# Side-chain changes in a minibinder against methylmalonyl-CoA epimerase

The surface that this binder covers on mitochondrial methylmalonyl-CoA epimerase is made mostly of loops, with a few residues from helices and strands. It combines hydrophobic leucine, phenylalanine and proline side chains with polar and charged ones.

Target sequence: MAGPVWNLGRLNHVAIAVPDLEKAIAFYKNVLGAQVSDVVPLPEHGVSVVFVNLGNTKMELLHPLGSNSPIAGFLKKNEAGGMHHICIEVDDINKAVMDLKSKKIRSLSEGAKIGAHGKPVIFLHPKDCGGVLVELEQA

The starting design is a helical minibinder of 70 residues: LSPERKALAQRMAAAYAFDDDPDEFLDLFGEYVGAGDEDKKKMKEKFSKMSDEQKDKAMEMLLNAVMALN

Folding the sequences together gives this model.
């Protein structure tokens, strides 16, 4: 059965939750020689973010900010840190949402919401995505 | 919307995504709606009798309602 037409695009980022942001920055910057941004506080999202620019995509190093961070539970279960989510761009997020719902893919919101980058996003439940938290972001 | 309620909604989403046990999700939901101890106990008792599929569906419904308000 044909669904709504939409297409995946580029890998926008891989997000890594880290227990020690300075140590993670030093690894990527000084050991791997990557271009690493300044720390960007995102208190509305309960995280500090550092971007590691790889040219074809980027990594986001995430560390809890404030006492109620939504990644604190992840770090409690993964004390050394780990891959938190991947973000893939889509050309039409509303068509993607409609199609994925028809295929019974669970999401963390009813429809797309504005994400940390100012673009519409939706997160898909890891149990339906092979154990990976998948973020779709409108290109 | 208050920053505290927004943070609770985000934490509920995280619990739904990563936790196998609904107890943290239900504690966060109870805090979000201002539920007392008796109401929290009733919710947890109701959930304990559900299948895994029923629990997932119920959490999805509650999370969608909370996210629509935020």
């Amino acid at each position: 059965m044909a669904g709504p037409v939409w297409n995946l695009g580029r890998l926008n980022h891989v997000a890594i939750a880290v227990p020690d942001l300075e140590k993670a920055i030093a690894f990527y910057k000084n050991v791997l020689g990557a271009q690493v941004s300044d720390v960007v506080p995102l208190p509305e999202h309960g995280v500090s973010v550092v971007f590691v620019n790889l040219g074809n995509t980027k990594m986001e190093l995430l560390h809890p900010l404030g006492s109620n961070s939504p990644i604190a539970g992840f770090l409690k279960k993964n004390e050394a840190g780990g891959m938190h989510h991947i973000c893939i761009e889509v050309d039409d997020i509303n068509k993607a949402v409609m199609d994925l719902k028809s295929k019974k893919i669970r999401s963390l919101s009813e429809g797309a919401k504005i994400g940390a980058h100012g673009k519409p996003v939706i997160f898909l439940h890891p149990k339906d995505c092979g154990g990976v938290l998948v973020e779709l972001e409108q290109a | 919307l208050s920053p505290e309620r927004k943070a609770l909604a985000q934490r509920m989403a995280a619990a739904y995504a990563f936790d196998d046990d609904p107890d943290e999700f239900l504690d966060l939901f109870g805090e979000y709606v201002g539920a007392g101890d008796e109401d929290k106990k009733k919710m947890k008792e109701k959930f304990s009798k559900m299948s895994d599929e029923q629990k997932d569906k119920a959490m999805e419904m509650l999370l969608n309602a909370v996210m629509a308000l935020n």

All structures here are computed rather than measured, so read every effect on binding as a prediction.

The binder meets the target through helix 1, the loop after it, and helix 4. Each variant is made from the best design so far, called the parent, and is compared with it.

## Phe18 to Tyr

Binder Phe18, at the end of helix 1, nestles against target Phe74, His84 and Leu133, while its backbone hydrogen-bonds to Lys77. The predicted direction of binding with tyrosine is steeply downward.

The variant has no reliable placement on the target. Tyrosine adds only a hydroxyl, which suggests that the site lacks either room or a polar partner for it. Phe18 stays.

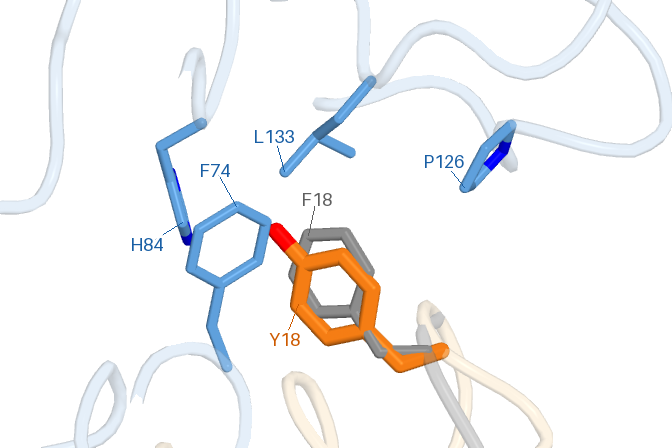
Phe18 to Tyr, with the old side chain in gray, the new one in orange, and target Phe74, His84, Pro126 and Leu133 in blue. The close-ups each come from a single predicted structure, whose polar contacts are dashed; some don't hold up in repeat predictions, and the text doesn't count them.

## Glu60 to Trp

Binder Glu60, in helix 4, only grazes target Arg106 and Ser107. The tryptophan variant's predicted affinity decreases.

Trp60 hydrogen-bonds to the Ser107 backbone and binder Asp56 settles against Arg106, but binder Asn64 loses a hydrogen bond to target Glu110. The bulky ring may shift the helix at its neighbor's expense. The parent is kept.

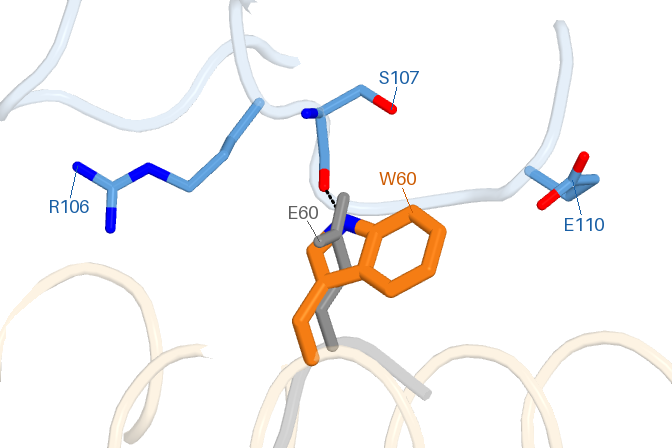
Glu60 to Trp beside target Arg106, Ser107 and Glu110.

## Gln10 to His and Phe18 to Tyr

In helix 1, Gln10 hydrogen-bonds to the backbone of target Glu44 and rests on Pro70, while Phe18 contacts target Phe74, His84 and Leu133. One would expect this double variant to bind far more weakly than the parent.

No dependable complex emerges. Tyr18 has the same effect alone, so little can be learned about His10. Neither change is carried forward.

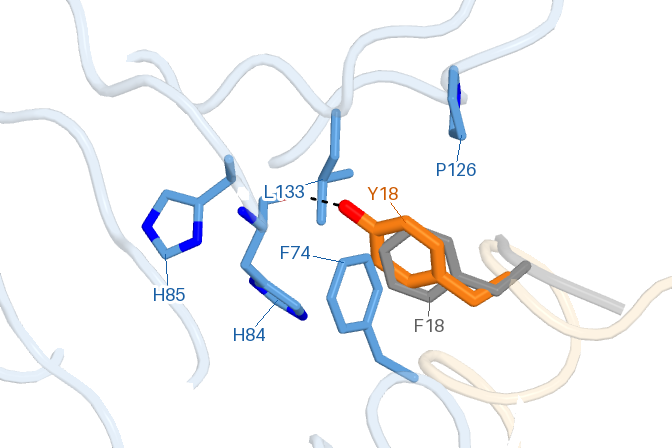
Phe18 to Tyr among target Phe74, His84, His85, Pro126 and Leu133.

## Phe18 to Leu and Asp20 to Glu

This variant replaces the binder ring beside target Phe74 and lengthens the binder loop residue that forms a salt bridge with target Lys127. With both changes in place, computed binding falls sharply.

The binder's position becomes uncertain. Leucine may fill the aromatic site poorly, or glutamate may misplace the charge, but the effects cannot be separated. Both are dropped.

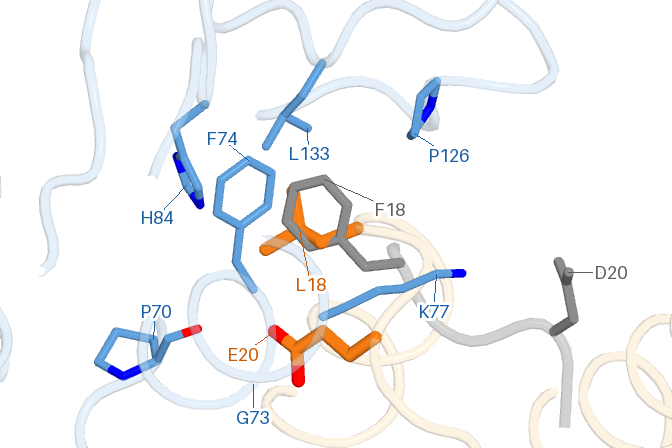
Phe18 to Leu and Asp20 to Glu, with target residues including Phe74, Lys77, His84 and Leu133.

## Glu60 to Gln

Binder Glu60, at the fringe of target Arg106 and Ser107, becomes a neutral amide of similar size. By prediction, the binder plausibly holds the target better.

Gln60 itself hardly reaches Arg106, but binder Asp56 now packs against that arginine in addition to forming its salt bridge. Removing a negative charge one turn from Asp56 may ease repulsion along the helix. This variant becomes the parent.

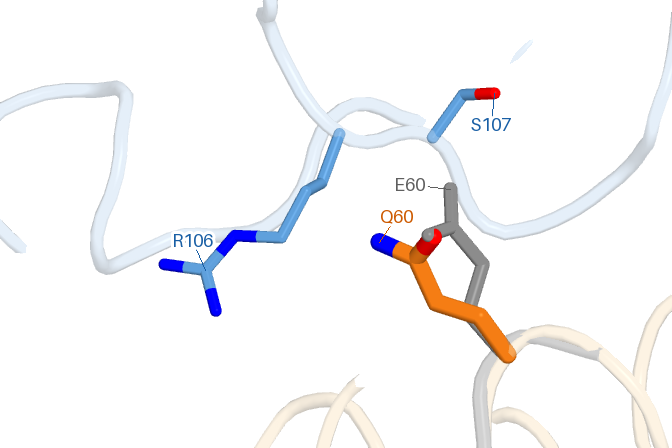
Glu60 to Gln near target Arg106 and Ser107.

## Ala13 to Ile

Binder Ala13, in helix 1, sets its methyl group against target Leu108. Think of isoleucine here as a large downgrade to predicted binding.

Ile13 still touches Leu108, but binder Leu63 no longer does, and binder Met67 loses its backbone hydrogen bond to target Lys113. The added bulk seems to prop helix 4 away from the target. Alanine is retained.

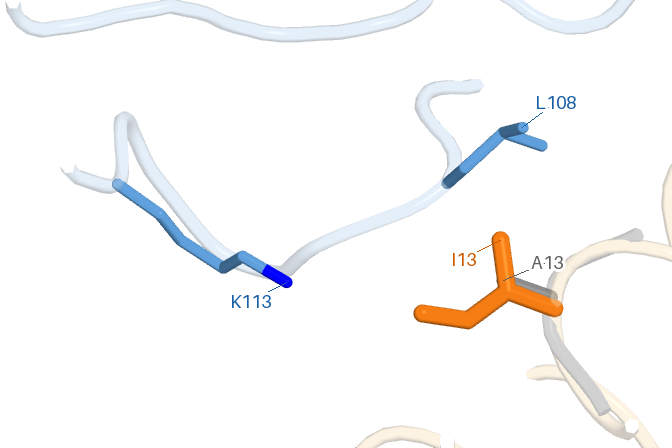
Ala13 to Ile, shown with target Leu108 and Lys113.

## Tyr16 to Ile

Binder Tyr16, in helix 1, lies against target Leu108 and His125 and makes a backbone hydrogen bond to the latter. For isoleucine, modelled binding points strongly downward.

Ile16 keeps only the packing with His125. Binder Ala17 loses Leu108, Gln10 loses its bond to target Glu44, and binder Asp19 and Asp20 rearrange their salt bridges with target Lys77 and Lys127. The ring probably helps set the position of the whole helix, and it stays.

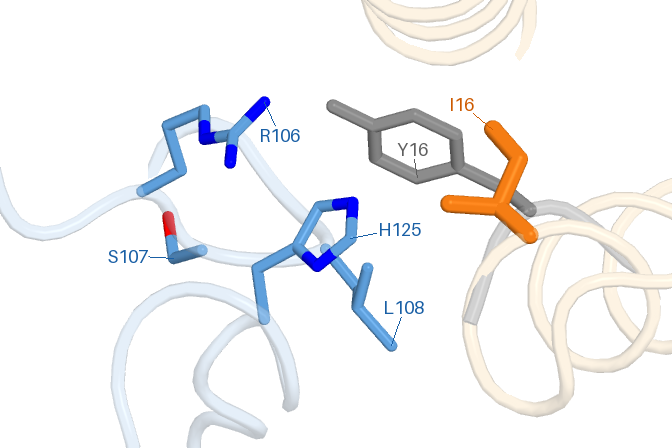
Tyr16 to Ile beside target Arg106, Ser107, Leu108 and His125.

## Tyr16 to Ser

The same binder ring, spanning target Leu108 and His125, gives way to a small polar side chain. This variant's computed affinity decreases greatly.

The model finds no convincing way to seat it. Together with the isoleucine result, this suggests that neither a hydroxyl nor aliphatic bulk replaces the broad aromatic face. The parent is unchanged.

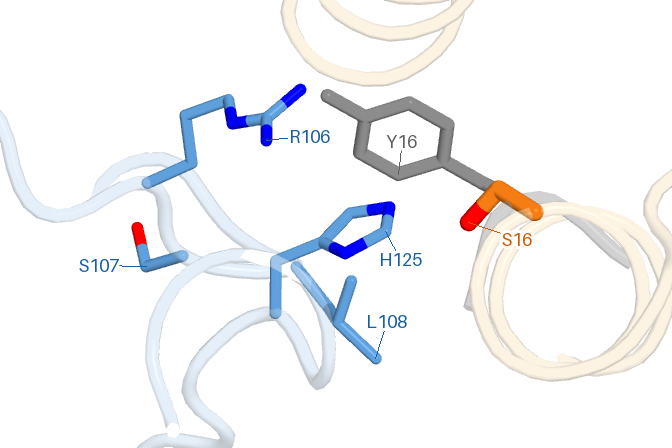
Tyr16 to Ser, with target Arg106, Ser107, Leu108 and His125.

## Asn64 to Arg

Binder Asn64, in helix 4, leans on target Glu110 and hydrogen-bonds to it. The arginine variant is expected to bind more weakly than the parent.

Arg64 forms a salt bridge with Glu110 in place of those contacts. An exposed charge pair on a long, flexible side chain may be worth less than a short, snug polar contact. Arginine is not adopted.

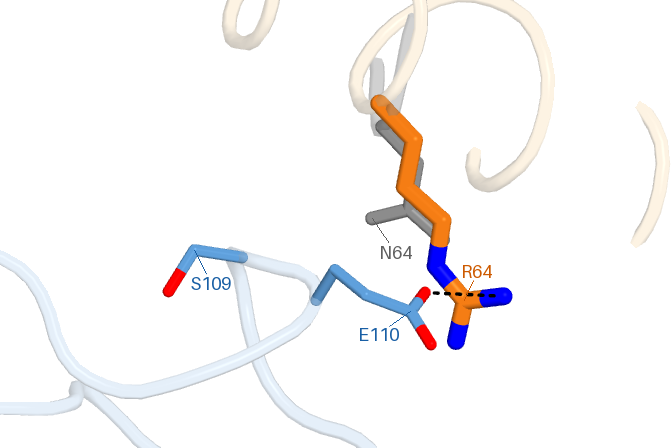
Asn64 to Arg near target Ser109 and Glu110.

## Gln60 to Met

The parent's Gln60 makes only glancing contact with target Arg106. With methionine in place, predicted binding falls.

Met60 stretches across target Ser107, Leu108 and Ser109, so the contacts alone do not explain the loss. It may cover polar groups without offering them hydrogen bonds. Gln60 remains.

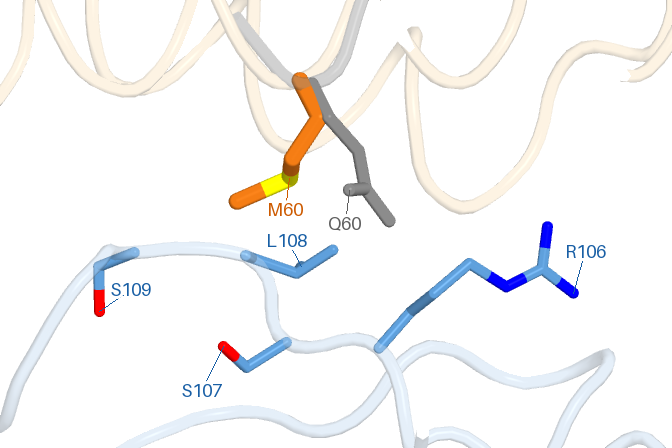
Gln60 to Met alongside target Arg106, Ser107, Leu108 and Ser109.

## Ala13 to Tyr

A large aromatic ring replaces the binder methyl group that touches target Leu108. The modelling suggests a much poorer hold on the target.

No trustworthy bound arrangement is found. As with isoleucine, lack of space is the likely cause, and the change is discarded.

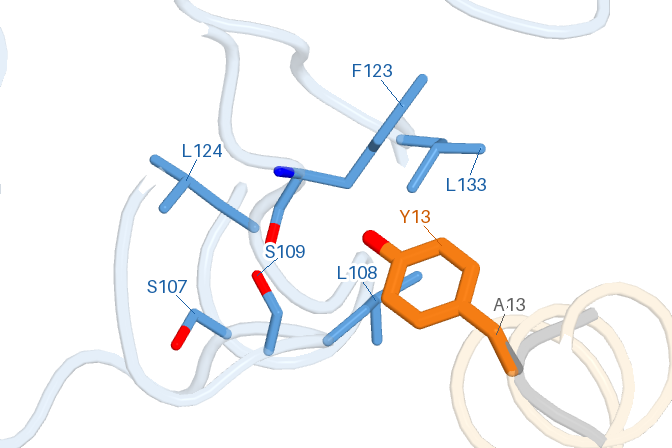
Ala13 to Tyr, laid onto the parent's pose, with target residues including Leu108, Phe123, Leu124 and Leu133.

## Ala17 to Val

Binder Ala17, in helix 1, sits against target Leu108 and Pro126. Count valine as a major downgrade to computed binding.

Val17 keeps both partners and also reaches target His125 and Leu133. These added contacts may reflect crowding, since valine branches right next to the backbone, a shape that also suits helices poorly. Ala17 is kept.

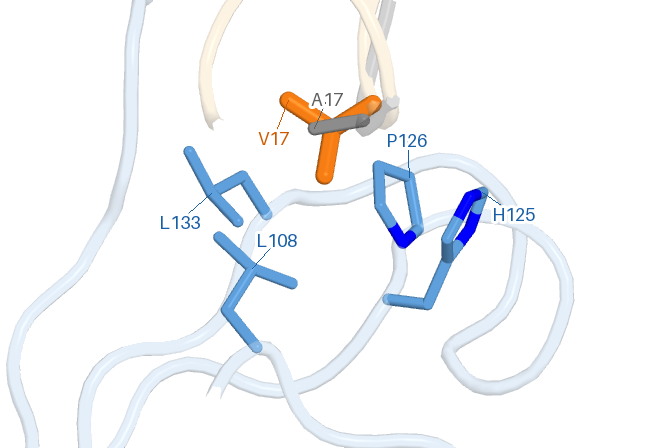
Ala17 to Val among target Leu108, His125, Pro126 and Leu133.

## Ala17 to Pro

Proline now replaces the binder alanine facing target Leu108 and Pro126. The predicted direction for binding is sharply downward.

The variant cannot be placed with confidence. Proline lacks the amide hydrogen used in helical hydrogen bonds, so it probably distorts the turn carrying binder Tyr16 and Phe18. The parent stands.

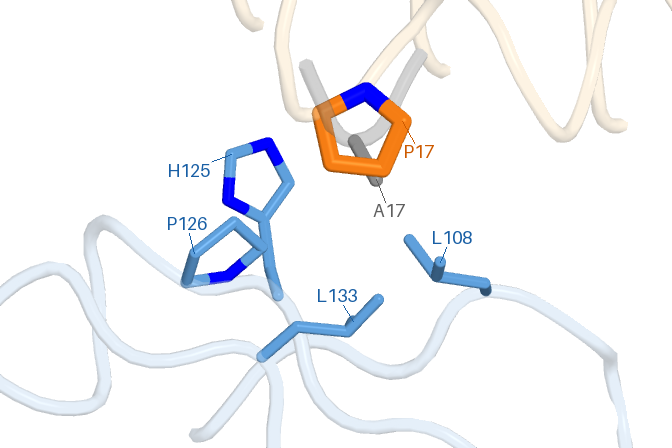
Ala17 to Pro, shown with target Leu108, His125, Pro126 and Leu133.

## Arg11 to Gly

Binder Arg11, in helix 1, lies along target Asn68 and hydrogen-bonds to it. The glycine variant's modelled affinity decreases markedly.

Gly11 loses Asn68 and merely brushes target Pro70. The missing side chain probably costs twice, since glycine also tends to loosen a helix. Arg11 stays.

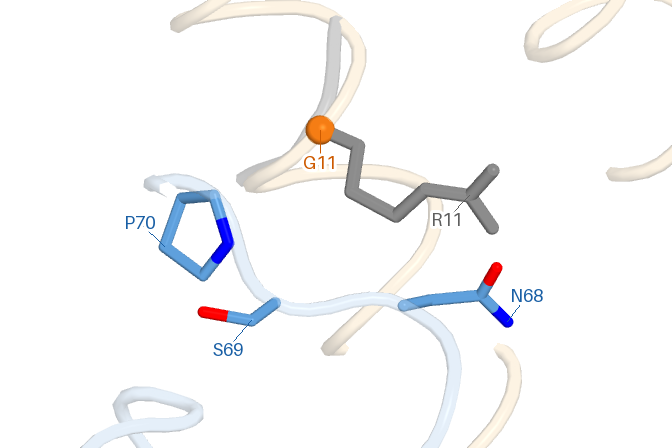
Arg11 to Gly near target Asn68, Ser69 and Pro70.

## Ala17 to Leu

Binder Ala17, next to target Leu108 and Pro126, takes a longer hydrophobic side chain. One would expect this variant to bind less tightly than the parent.

Leu17 reaches the same target residues as valine, while binder Tyr16 loses its packing with Leu108 and Met67 its packing with target Lys113. Crowding again seems likely, though leucine's flexibility and fit in a helix may explain the milder penalty. Alanine remains.

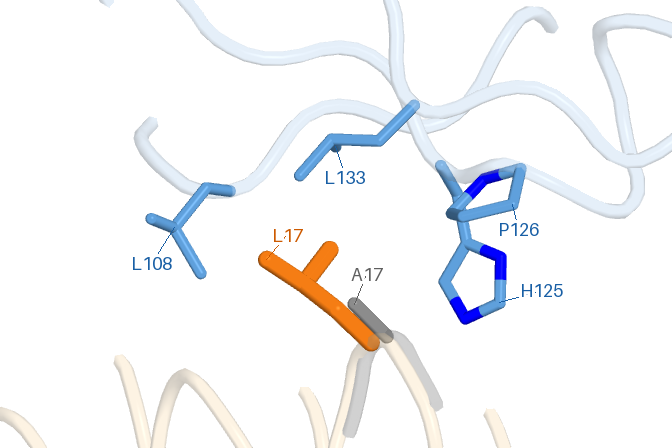
Ala17 to Leu beside target Leu108, His125, Pro126 and Leu133.

## Lys6 to Arg and Leu62 to Ile

Binder Lys6, in helix 1, forms a salt bridge with target Glu44, whereas Leu62, in helix 4, has no lasting contact with the target. With both changes in place, predicted binding rises.

Arg6 scarcely meets Glu44, and Ile62 also lacks a steady target partner. The contacts do not explain the gain, and neither change can be credited alone. Both pass into the new parent.

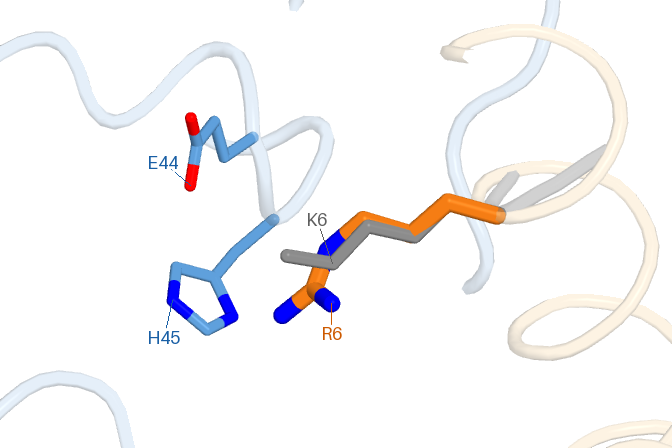
Lys6 to Arg near target Glu44 and His45.

## Ala13 to Val

Binder Ala13, against target Leu108, gains a pair of methyl groups. On the computed evidence, the binder plausibly binds worse.

Val13 keeps Leu108, but binder Leu63 loses it. The hydrogen bonds from binder Asn64 to the target's Glu110 backbone and from Met67 to target Lys113 also disappear. As with isoleucine, bulk on helix 1 appears to displace helix 4, and the change is dropped.

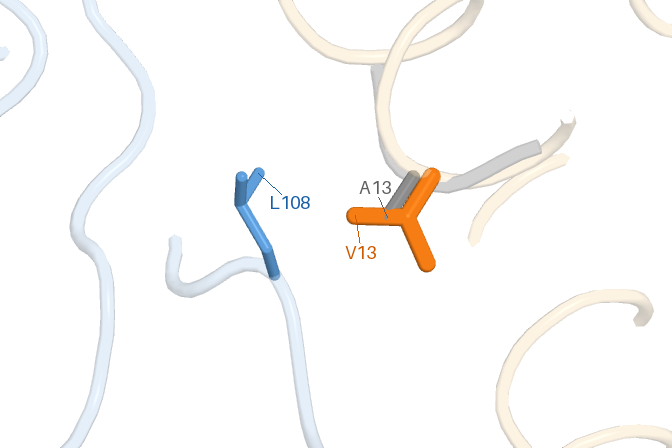
Ala13 to Val beside target Leu108.

## Gln10 to Asn and Gln60 to Met

In this parent, Gln10 hydrogen-bonds to the backbone of target Glu44 and touches Pro70, and Gln60 hydrogen-bonds to the backbone of target Ser107. Think of the paired changes as a downgrade to predicted binding.

Asn10 retains only Pro70, and Met60 rests on target Arg106. Both bonds to the backbone are gone, presumably because asparagine is too short and methionine has no side-chain donor. Their shares of the loss are unclear, and neither is kept.

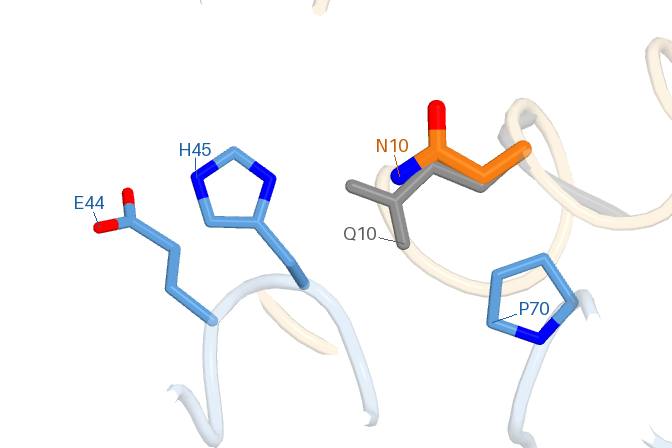
Gln10 to Asn, with target Glu44, His45 and Pro70.

## Asn64 to His

The parent's Asn64 sits against target Glu110 and hydrogen-bonds to both its side chain and its backbone. With histidine, the predicted direction of binding is upward.

His64 keeps the packing and a hydrogen bond with Glu110, touches target Ser109, and bonds to the backbone of Ser107 instead of that of Glu110. Unlike arginine, its compact ring seems able to bridge this loop while lying close against it. The change is kept.

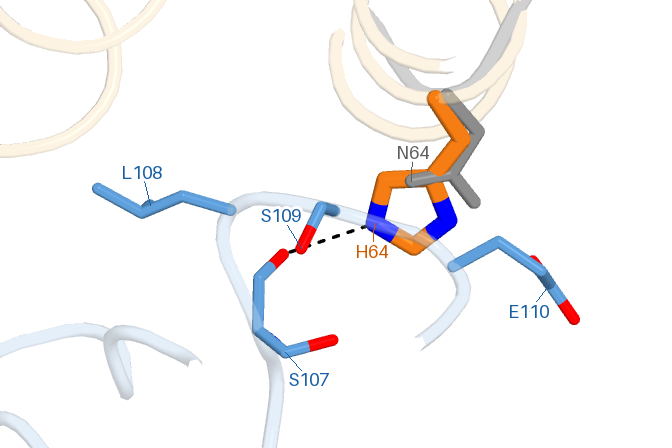
Asn64 to His alongside target Ser107, Leu108, Ser109 and Glu110.

## The resulting design

The best design carries Lys6 to Arg, Glu60 to Gln, Leu62 to Ile and Asn64 to His. It is predicted to bind far better than the starting design, and its interface is modelled with confidence.

Final sequence: LSPERRALAQRMAAAYAFDDDPDEFLDLFGEYVGAGDEDKKKMKEKFSKMSDEQKDKAMQMILHAVMALN

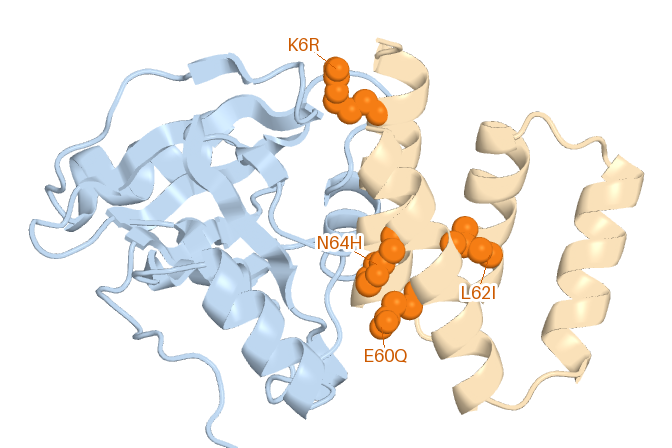
The whole final complex, with the target in pale blue, the binder in pale orange, and side chains that differ from the start as orange spheres.

## What this target wants from a binder

On helix 1, the predictions favor aromatic rings set beside very small residues. Binder Phe18 suits the site formed by target Phe74, His84 and Leu133, where even an added hydroxyl is costly, and Tyr16 covers target Leu108 and His125. Binder positions 13 and 17 favor alanine over every replacement tried.

Around this hydrophobic center, the favored designs keep polar links: binder Gln10 to the backbone of target Glu44, and Arg11 to target Asn68. Binder Asp19, Asp20 and Asp56 pair with target Lys77, Lys127 and Arg106, while binder Leu63 and Met67 meet target Leu108 and Lys113. Of these binder residues, only Arg11 is tested alone.

Helix 4 offers the clearest room for predicted gains. Facing the target loop from Arg106 to Glu110, it does best with polar side chains capable of hydrogen bonding, glutamine at 60 and histidine at 64.

The predictions argue against adding bulk at the two alanines, removing either aromatic ring, or putting glycine or proline into the contact face of helix 1. They also caution against judging a change by its own new contacts, since an added salt bridge or broader packing can accompany weaker predicted binding overall.